Engineer: A phenylalanine ringed by binder side chains marks this site on a transcriptional regulator from Pseudomonadota. The binder is a nanobody, numbered sequentially along its chain.

Target: MQIKPIRTVADNEAALKRIEQLFDAEPNTLEGDELEVLLTLVSAFEDAHFPIEAPDPIAAIQFRMEQ

Starting nanobody: QVQLVESGGGLVQAGGSLRLSCAASGRTSSIDAVGWFRQAQGKEREFVATILFSITFSYYTNSVKGRFTISRDDATNTVYLQMNSLKPEDTAIYYCAADSSKRYYGYSREEVYDYWGQGTQVTVSS

Backbone model:
Amino acid sequence: MQIKPIRTVADNEAALKRIEQLFDAEPNTLEGDELEVLLTLVSAFEDAHFPIEAPDPIAAIQFRMEQ
Amino acid sequence: QVQLVESGGGLVQAGGSLRLSCAASGRTSSIDAVGWFRQAQGKEREFVATILFSITFSYYTNSVKGRFTISRDDATNTVYLQMNSLKPEDTAIYYCAADSSKRYYGYSREEVYDYWGQGTQVTVSS
């Protein structure tokens, strides 16, 4: 399996499209492995490019509880 | 440790709209995805839609694409299913379900969801 980084919005959009195609993939298959990798990469991209700021401790606590 | 309560079901004419709500309480910070399933009389329960919490992504079964929209309100810990252009074939008990086990795949399948609501009836008349 070739790991391919997500560096741009266009890369991320392509990854989301592939995720949709693979959404029903079975566990322990090549397709399921690809889906898992893509979800991880998109999550990392979104965290880096669309972070949620938490300007006070109470909001930060509530945000952590969602994770 | 997570409780889910559905609301918003009812009777509606074909072509109409309803919005279902799935309100979560308890340890809601552990939720990774919320899905909607439905069961028509005499049929097996089937997948409708899911929204992932780890990324901005929602997925729909083909029969509801373009008509249903799943969304999330983090402030109220509520997931919505907006159902437009309803058809009699959409008549079913609708269930929301939540995964808190950090699954990566399988969210179209019932067995990956840890918590389930009691269901709400949607009836679409012709």

Analyst: All structures and binding effects here are computed, not measured. That residue, the target's Phe23, meets Thr50, Leu52, Phe57 and Tyr59 of the binder's CDR2 loop and Tyr107 of CDR3. Framework Lys65 forms a salt bridge with target Glu20.

Engineer: What does Tyr104Arg/Tyr107Trp do in CDR3?

Analyst: Tyr104 lies against target Glu36, and Tyr107 against Phe23. The pair is predicted to strengthen binding and is kept. Arg104 stays by Glu36, while Trp107 also reaches target Leu39. Either the complementary charge or the larger ring could help.

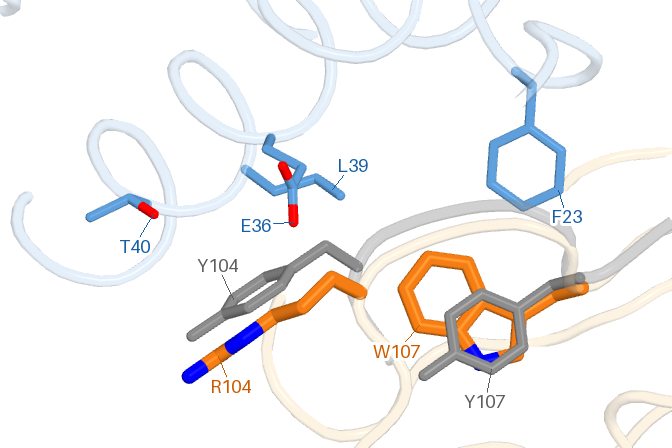
Tyr104Arg/Tyr107Trp near target Phe23, Glu36 and Leu39, with old side chains gray, new ones orange and target residues blue. Dashes in these pictures mark polar contacts in a single prediction; the description keeps to bonds found in a majority of the models.

Engineer: And Thr56Arg/Tyr59Ile in CDR2?

Analyst: Thr56 hydrogen-bonds to target Glu46, while Tyr59 touches Glu20 and Phe23 and bonds to Asp24. Predicted affinity decreases. Arg56 keeps the backbone bond and reaches target Phe50, but Ile59 retains only Phe23, which Leu52 and Phe57 no longer touch. Looser packing there may be the cost.

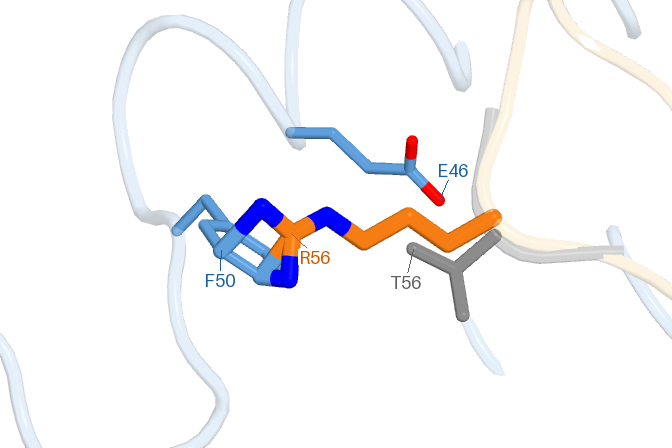
Thr56Arg beside target Glu46 and Phe50.

Engineer: What about Leu52Pro/Tyr59Gln?

Analyst: Both old residues rest on target Phe23, with Tyr59 also meeting Glu20 and Asp24. The variant is predicted to be severely damaging. Pro52 has no lasting contact, while Gln59 touches Phe23 and bonds to Glu20's backbone. Proline may also distort CDR2.

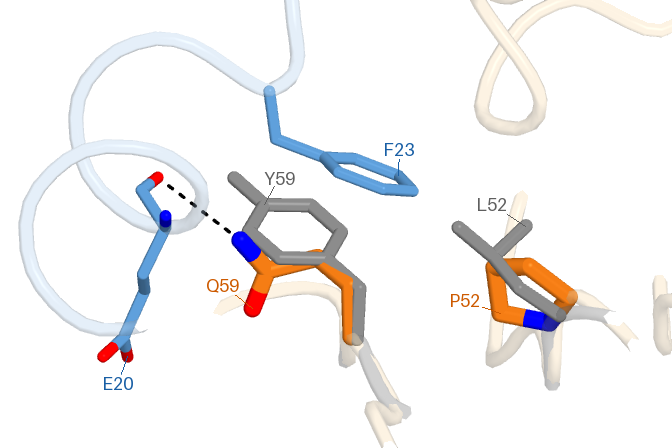
Leu52Pro/Tyr59Gln near target Glu20 and Phe23, with the old binder laid onto the new pose.

Engineer: How does Ile55Leu/Thr56Tyr/Tyr59Lys/Ser108Tyr fare?

Analyst: Ile55 sits on the target's helical Leu39, Val42 and Ser43. Thr56 bonds to Glu46, and both Tyr59 and Ser108 to Asp24. Predicted affinity falls sharply. No reliable binding arrangement emerges, so contacts cannot single out a cause.

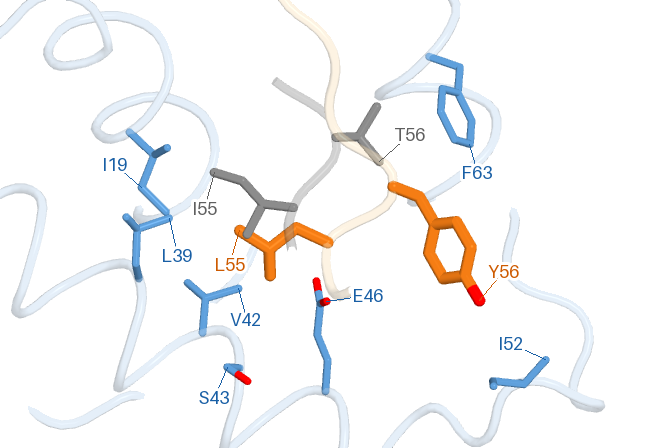
Ile55Leu/Thr56Tyr near target Leu39, Val42, Ser43 and Glu46.

Engineer: What happens with Phe57Leu/Tyr59His?

Analyst: Phe57 covers target Leu16, Ile19, Glu20 and Phe23, beside Tyr59 on Glu20, Phe23 and Asp24. These swaps are predicted to weaken binding. Leu57 misses Ile19, His59 bonds to Glu20 instead of Asp24, and the Lys65 salt bridge disappears. Smaller side chains may cover this helix less well.

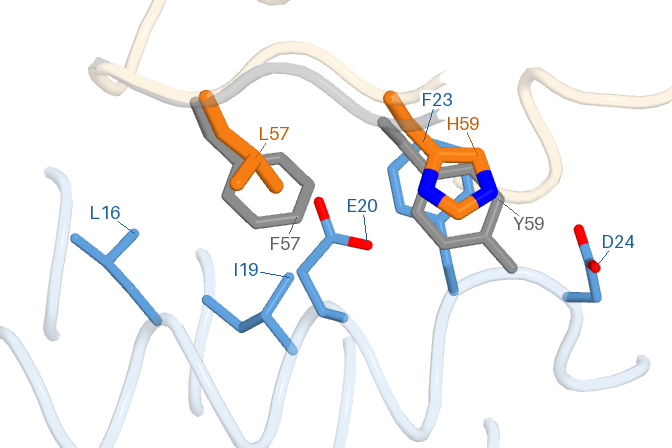
Phe57Leu/Tyr59His against target Ile19, Glu20, Phe23 and Asp24.

Engineer: And Asp32Asn/Thr56Arg/Lys102Glu/Trp107Gly?

Analyst: The binder's Asp32, in CDR1, and Lys102 make no consistent contact. Thr56 bonds to target Glu46, and Trp107 spans Phe23 and Leu39. The combination is predicted to be damaging. Arg56 again reaches Phe50, and Asn32 and Glu102 stay clear, but Gly107 only grazes Phe23. Losing the ring is a plausible cause.

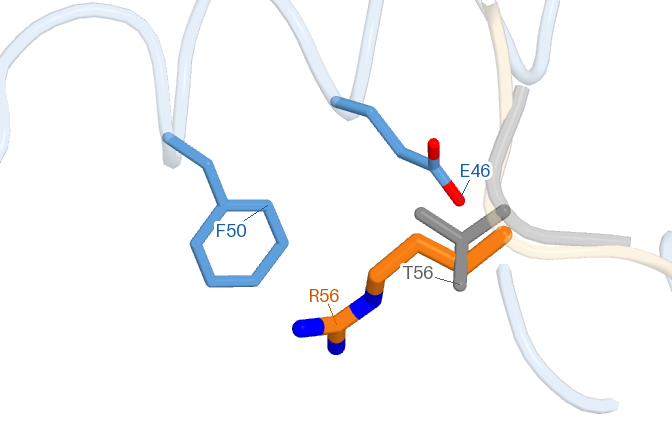
Thr56Arg with target Glu46 and Phe50.

Engineer: What of Ser54Ile/Thr56Arg/Tyr105Leu/Val112Phe?

Analyst: Ser54 skims target Ser43 and Glu46, Thr56 bonds to Glu46, Tyr105 touches Pro27, and Val112 is uninvolved. Predicted affinity increases, making this the best design so far. Ile54 meets Leu39 and bonds through its backbone to Ser43. Arg56 lies along Glu46 and Phe50, bonding to the latter's backbone, while Leu105 and Phe112 share Pro27. Extra nonpolar contact may help, though no swap can be credited alone.

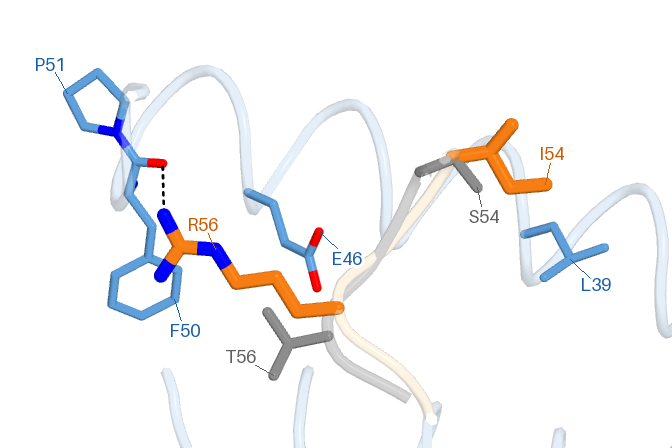
Ser54Ile/Thr56Arg near target Leu39, Glu46 and Phe50.

Engineer: Where does Ile55Leu/Phe57Tyr/Tyr59Trp/Phe112Leu lead?

Analyst: Ile55 now spans target Leu39, Val42, Ser43 and Glu46. Phe57 and Tyr59 share Glu20 and Phe23, and Phe112 touches Pro27. The set is predicted to weaken binding greatly, and its placement is uncertain. Although the swaps look conservative, CDR2 may need a close match in shape.

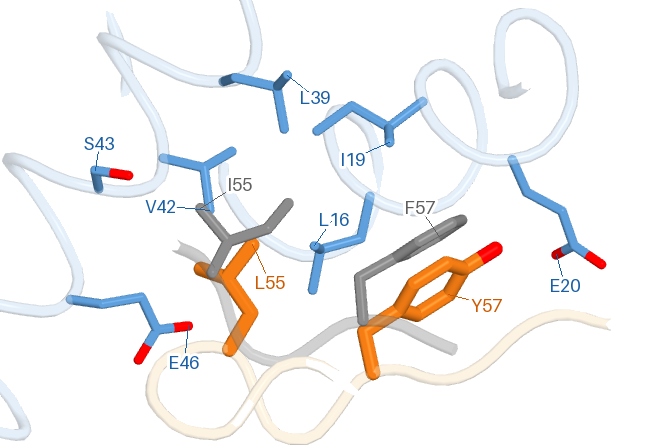
Ile55Leu/Phe57Tyr near target Ile19, Glu20, Leu39 and Val42.

Engineer: And Tyr59Gly/Leu105Lys/Ser108Gly/Phe112Ser?

Analyst: Tyr59 and Ser108 both touch target Phe23, while Leu105 and Phe112 touch Pro27. Predicted affinity drops steeply. Lys105 gains a salt bridge to Glu36 and Gly108 bonds to Asp24 through its backbone, but Gly59 scarcely reaches Phe23 and Ser112 loses contact. The new charge pair apparently cannot offset the lost packing.

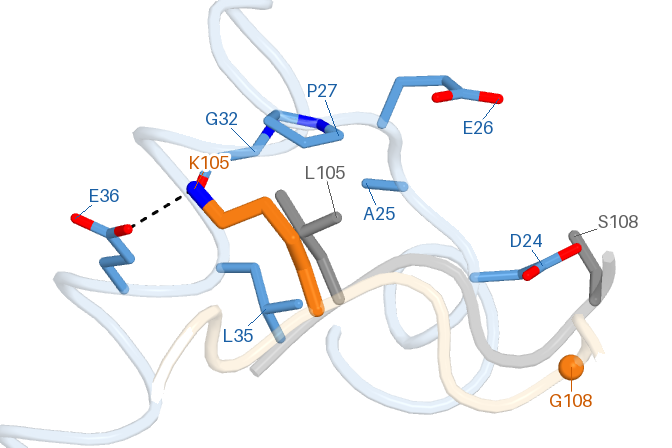
Leu105Lys/Ser108Gly near target Asp24, Pro27 and Glu36.

Engineer: What does Arg104Tyr/Trp107Gly do?

Analyst: Arg104 rests on target Glu36, and Trp107 on Phe23 and Leu39. This pair is predicted to be highly damaging. Tyr104 moves to Pro27, Gly107 just brushes Phe23 and Asp24, and Leu105 shifts onto Leu39. CDR3 seems to rearrange around the missing ring.

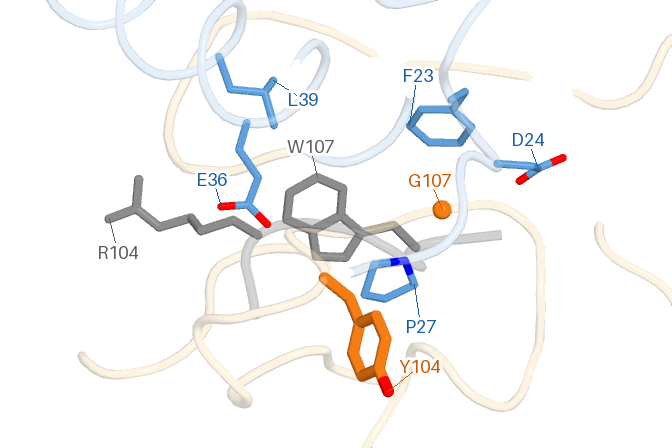
Arg104Tyr/Trp107Gly near target Phe23, Pro27, Glu36 and Leu39.

Engineer: How about Lys102Gly/Trp107Tyr?

Analyst: Lys102 has no steady partner, while Trp107 bridges target Phe23 and Leu39. Predicted affinity decreases. Tyr107 keeps Phe23 but loses Leu39, suggesting that tryptophan's reach matters. Gly102 makes no contact, though it could loosen the loop.

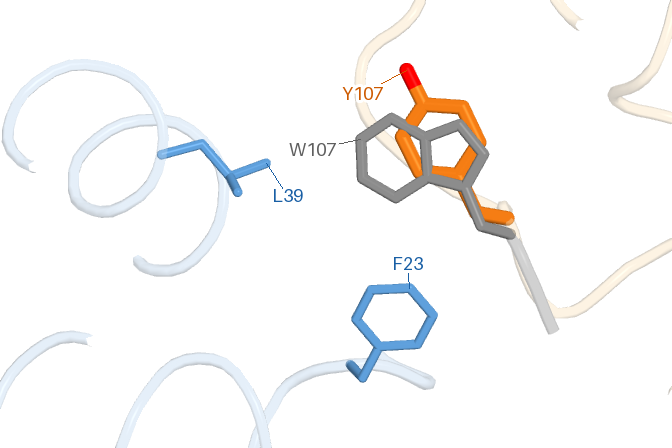
Trp107Tyr beside target Phe23 and Leu39.

Engineer: And Ile55His/Arg56Ile/Phe57Tyr/Arg104Met?

Analyst: Ile55 and Arg56 line the target from Leu39 to Phe50, Phe57 covers Ile19, Glu20 and Phe23, and Arg104 meets Glu36. The variant is predicted to weaken binding severely, with no dependable pose. Polar groups at 55 and 57 may suit their largely hydrophobic surroundings poorly, but that is conjecture.

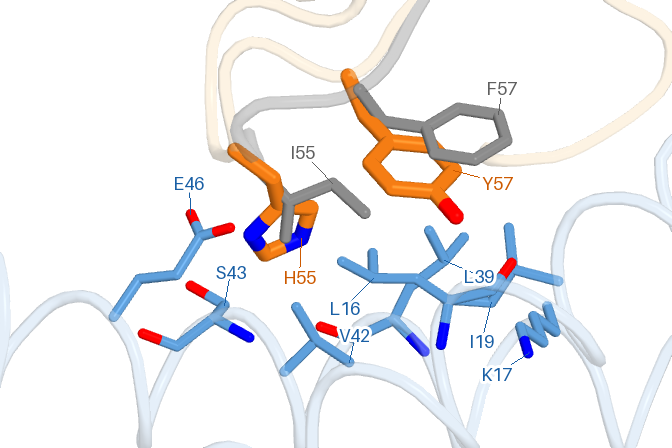
Ile55His/Phe57Tyr near target Ile19, Leu39 and Val42, with the variant laid onto the earlier design's pose.

Engineer: What follows from Leu52Glu/Ile54Leu/Ser108Thr/Phe112Asp?

Analyst: Leu52 and Ser108 touch target Phe23, Ile54 touches Leu39, and Phe112 touches Pro27. A large decrease in affinity is predicted. The binder cannot be placed with confidence, but adding carboxylates near an already acidic surface is a likely liability.

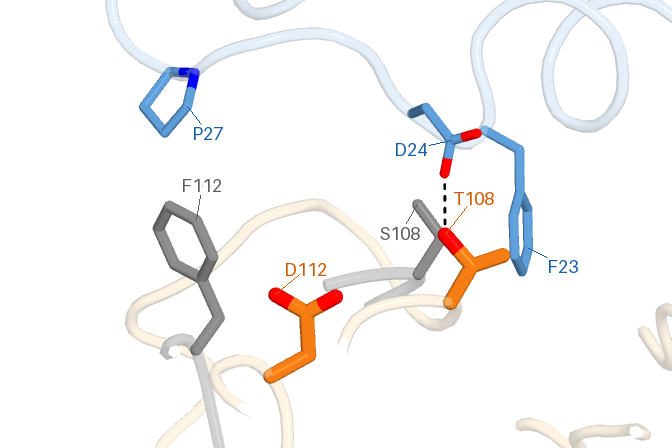
Ser108Thr/Phe112Asp near target Phe23, Asp24 and Pro27.

Engineer: And Leu52Val/Ile55Val/Arg56Lys/Phe112Tyr?

Analyst: The old residues meet the target at Phe23, the Leu39 to Glu46 helix, Glu46 and Phe50, and Pro27, respectively. Together the swaps are predicted to be very damaging. Val55 loses Glu46 and Lys56 loses Phe50, while Val52 and Tyr112 keep their partners. Shorter side chains may fit less snugly, though these modest changes hardly explain so large a drop.

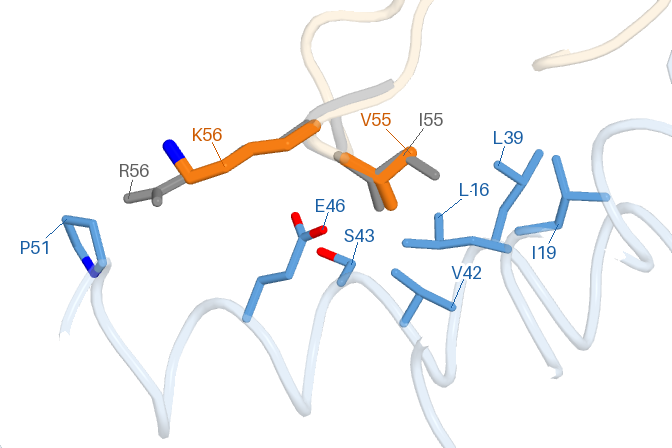
Ile55Val/Arg56Lys along target Leu39, Val42, Ser43 and Glu46.

Engineer: What about Ile54Val/Arg56Thr/Leu105Met/Phe112Leu?

Analyst: Ile54 meets target Leu39 and Ser43, Arg56 meets Glu46 and Phe50, and the other two share Pro27. The set is predicted to be tolerated, with no clear gain, and is not kept. Val54 and Leu112 largely withdraw, Thr56 bonds to Glu46, and Met105 adds target Gly32. These positions seem fairly forgiving.

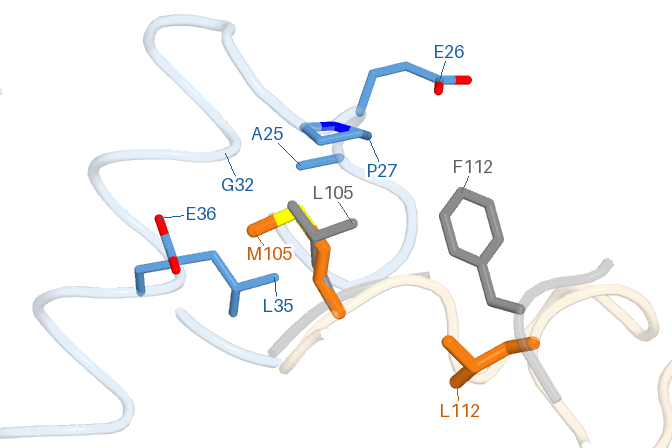
Leu105Met/Phe112Leu near target Pro27 and Gly32.

Engineer: And Arg56Lys/Ser108Thr?

Analyst: Arg56 lies along target Glu46 and Phe50, while Ser108 touches Phe23 and bonds to Asp24. Predicted affinity is about unchanged, so the best design so far stands. Lys56 keeps Glu46 without Phe50, and Thr108 preserves the Asp24 bond. The Phe50 contact appears dispensable, and these swaps probably do not account for the earlier drops that included them.

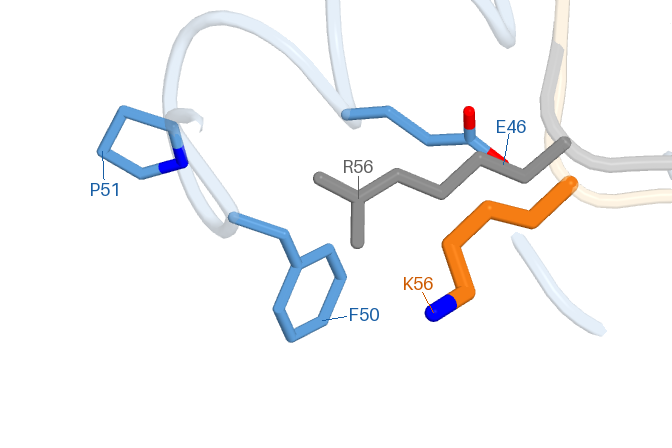
Arg56Lys near target Glu46 and Phe50.

Engineer: How does Arg103Ser/Phe112Val fare?

Analyst: Arg103 has no stable contact, and Phe112 touches target Pro27. The pair is predicted to be advantageous and is carried forward. Neither new residue holds the target. Elsewhere, Tyr59 regains its Asp24 bond, Leu105 adds target Gly32, and Ile54 leaves Leu39. The benefit may be indirect, through how CDR3 settles.

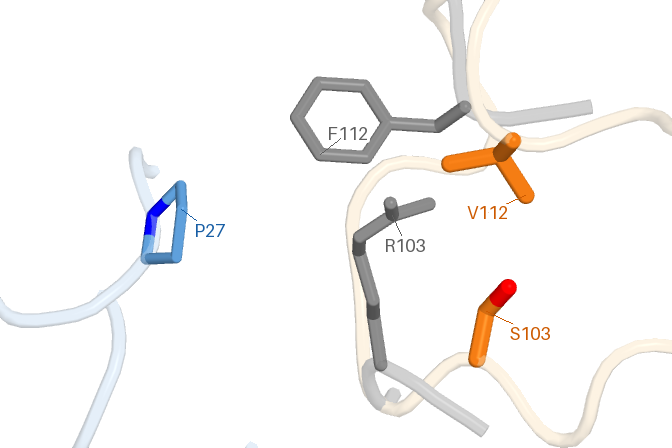
Arg103Ser/Phe112Val with target Pro27.

Engineer: What does Leu105Thr/Trp107Gly do?

Analyst: Leu105 now nestles among target Pro27, Gly32, Leu35 and Glu36, and Trp107 covers Phe23 and Leu39. Predicted affinity decreases markedly. Thr105 touches only Leu39, Gly107 hardly engages, and both the Lys65 salt bridge and Tyr59's Asp24 bond vanish. Removing this much hydrophobic bulk probably unsettles the wider interface.

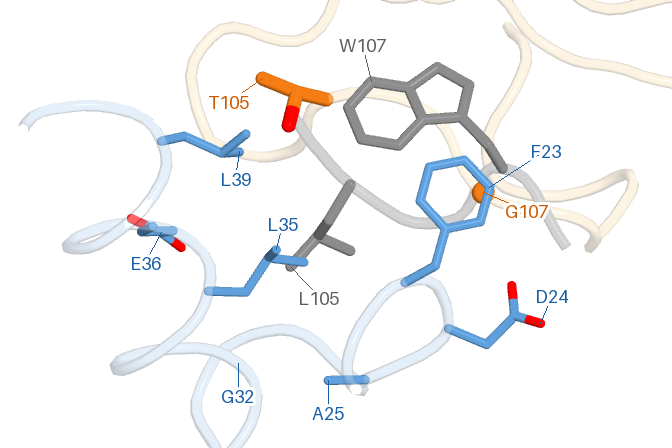
Leu105Thr/Trp107Gly near target Phe23, Leu35 and Leu39.

Engineer: And Arg56His/Phe57Tyr/Tyr59Glu/Leu105Arg?

Analyst: Arg56 meets target Glu46 and Phe50, Phe57 and Tyr59 share Glu20 and Phe23, and Leu105 sits between Pro27 and Leu35. The variant is predicted to weaken binding substantially. His56 keeps Glu46 and Tyr57 keeps its partners, but Arg105 retains only Pro27. Glu59 sits close to Glu20, whose salt bridge with Lys65 is lost. Charge repulsion and poorer packing may both contribute.

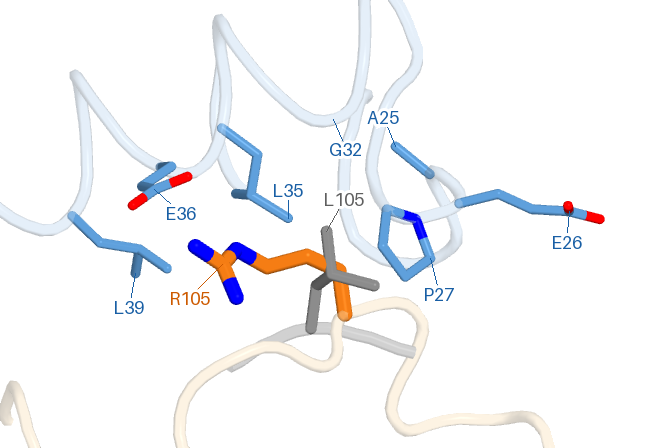
Leu105Arg near target Pro27, Gly32, Leu35 and Glu36.

Engineer: Which design is best overall, and what does this target want?

Analyst: It carries Ser54Ile/Thr56Arg/Arg103Ser/Tyr104Arg/Tyr105Leu/Tyr107Trp, with position 112 back at valine. Its modelled interface is confident, and it is predicted to bind far more strongly than the start.

Final nanobody: QVQLVESGGGLVQAGGSLRLSCAASGRTSSIDAVGWFRQAQGKEREFVATILFIIRFSYYTNSVKGRFTISRDDATNTVYLQMNSLKPEDTAIYYCAADSSKSRLGWSREEVYDYWGQGTQVTVSS

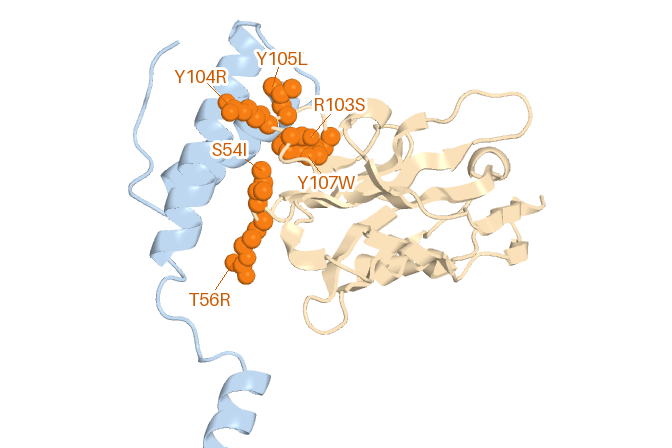
The whole final complex, with the target pale blue, the binder pale orange and side chains that differ from the start as orange spheres.

Analyst: The predictions favor enclosing target Phe23 with the binder's Leu52, Phe57, Tyr59 and Trp107, the tryptophan also reaching Leu39. They favor isoleucine at 55 against Leu39 and Val42, and a flexible hydrophobic residue such as leucine at 105, between Pro27 and Leu35.

Around that core, the target's acidic rim suits basic or hydrogen-bonding partners: Lys65 for Glu20, Arg104 for Glu36, and serine or threonine at 108 for Asp24. Binder position 56 accepts arginine, lysine or threonine, each keeping a backbone bond to Glu46, and 112 needs no target contact.

The predictions argue against shrinking Trp107, replacing Tyr59, reshaping Leu52, Ile55 or Phe57, and bringing negative charge near the rim. Because every variant combines swaps, these preferences are inferred from patterns across them.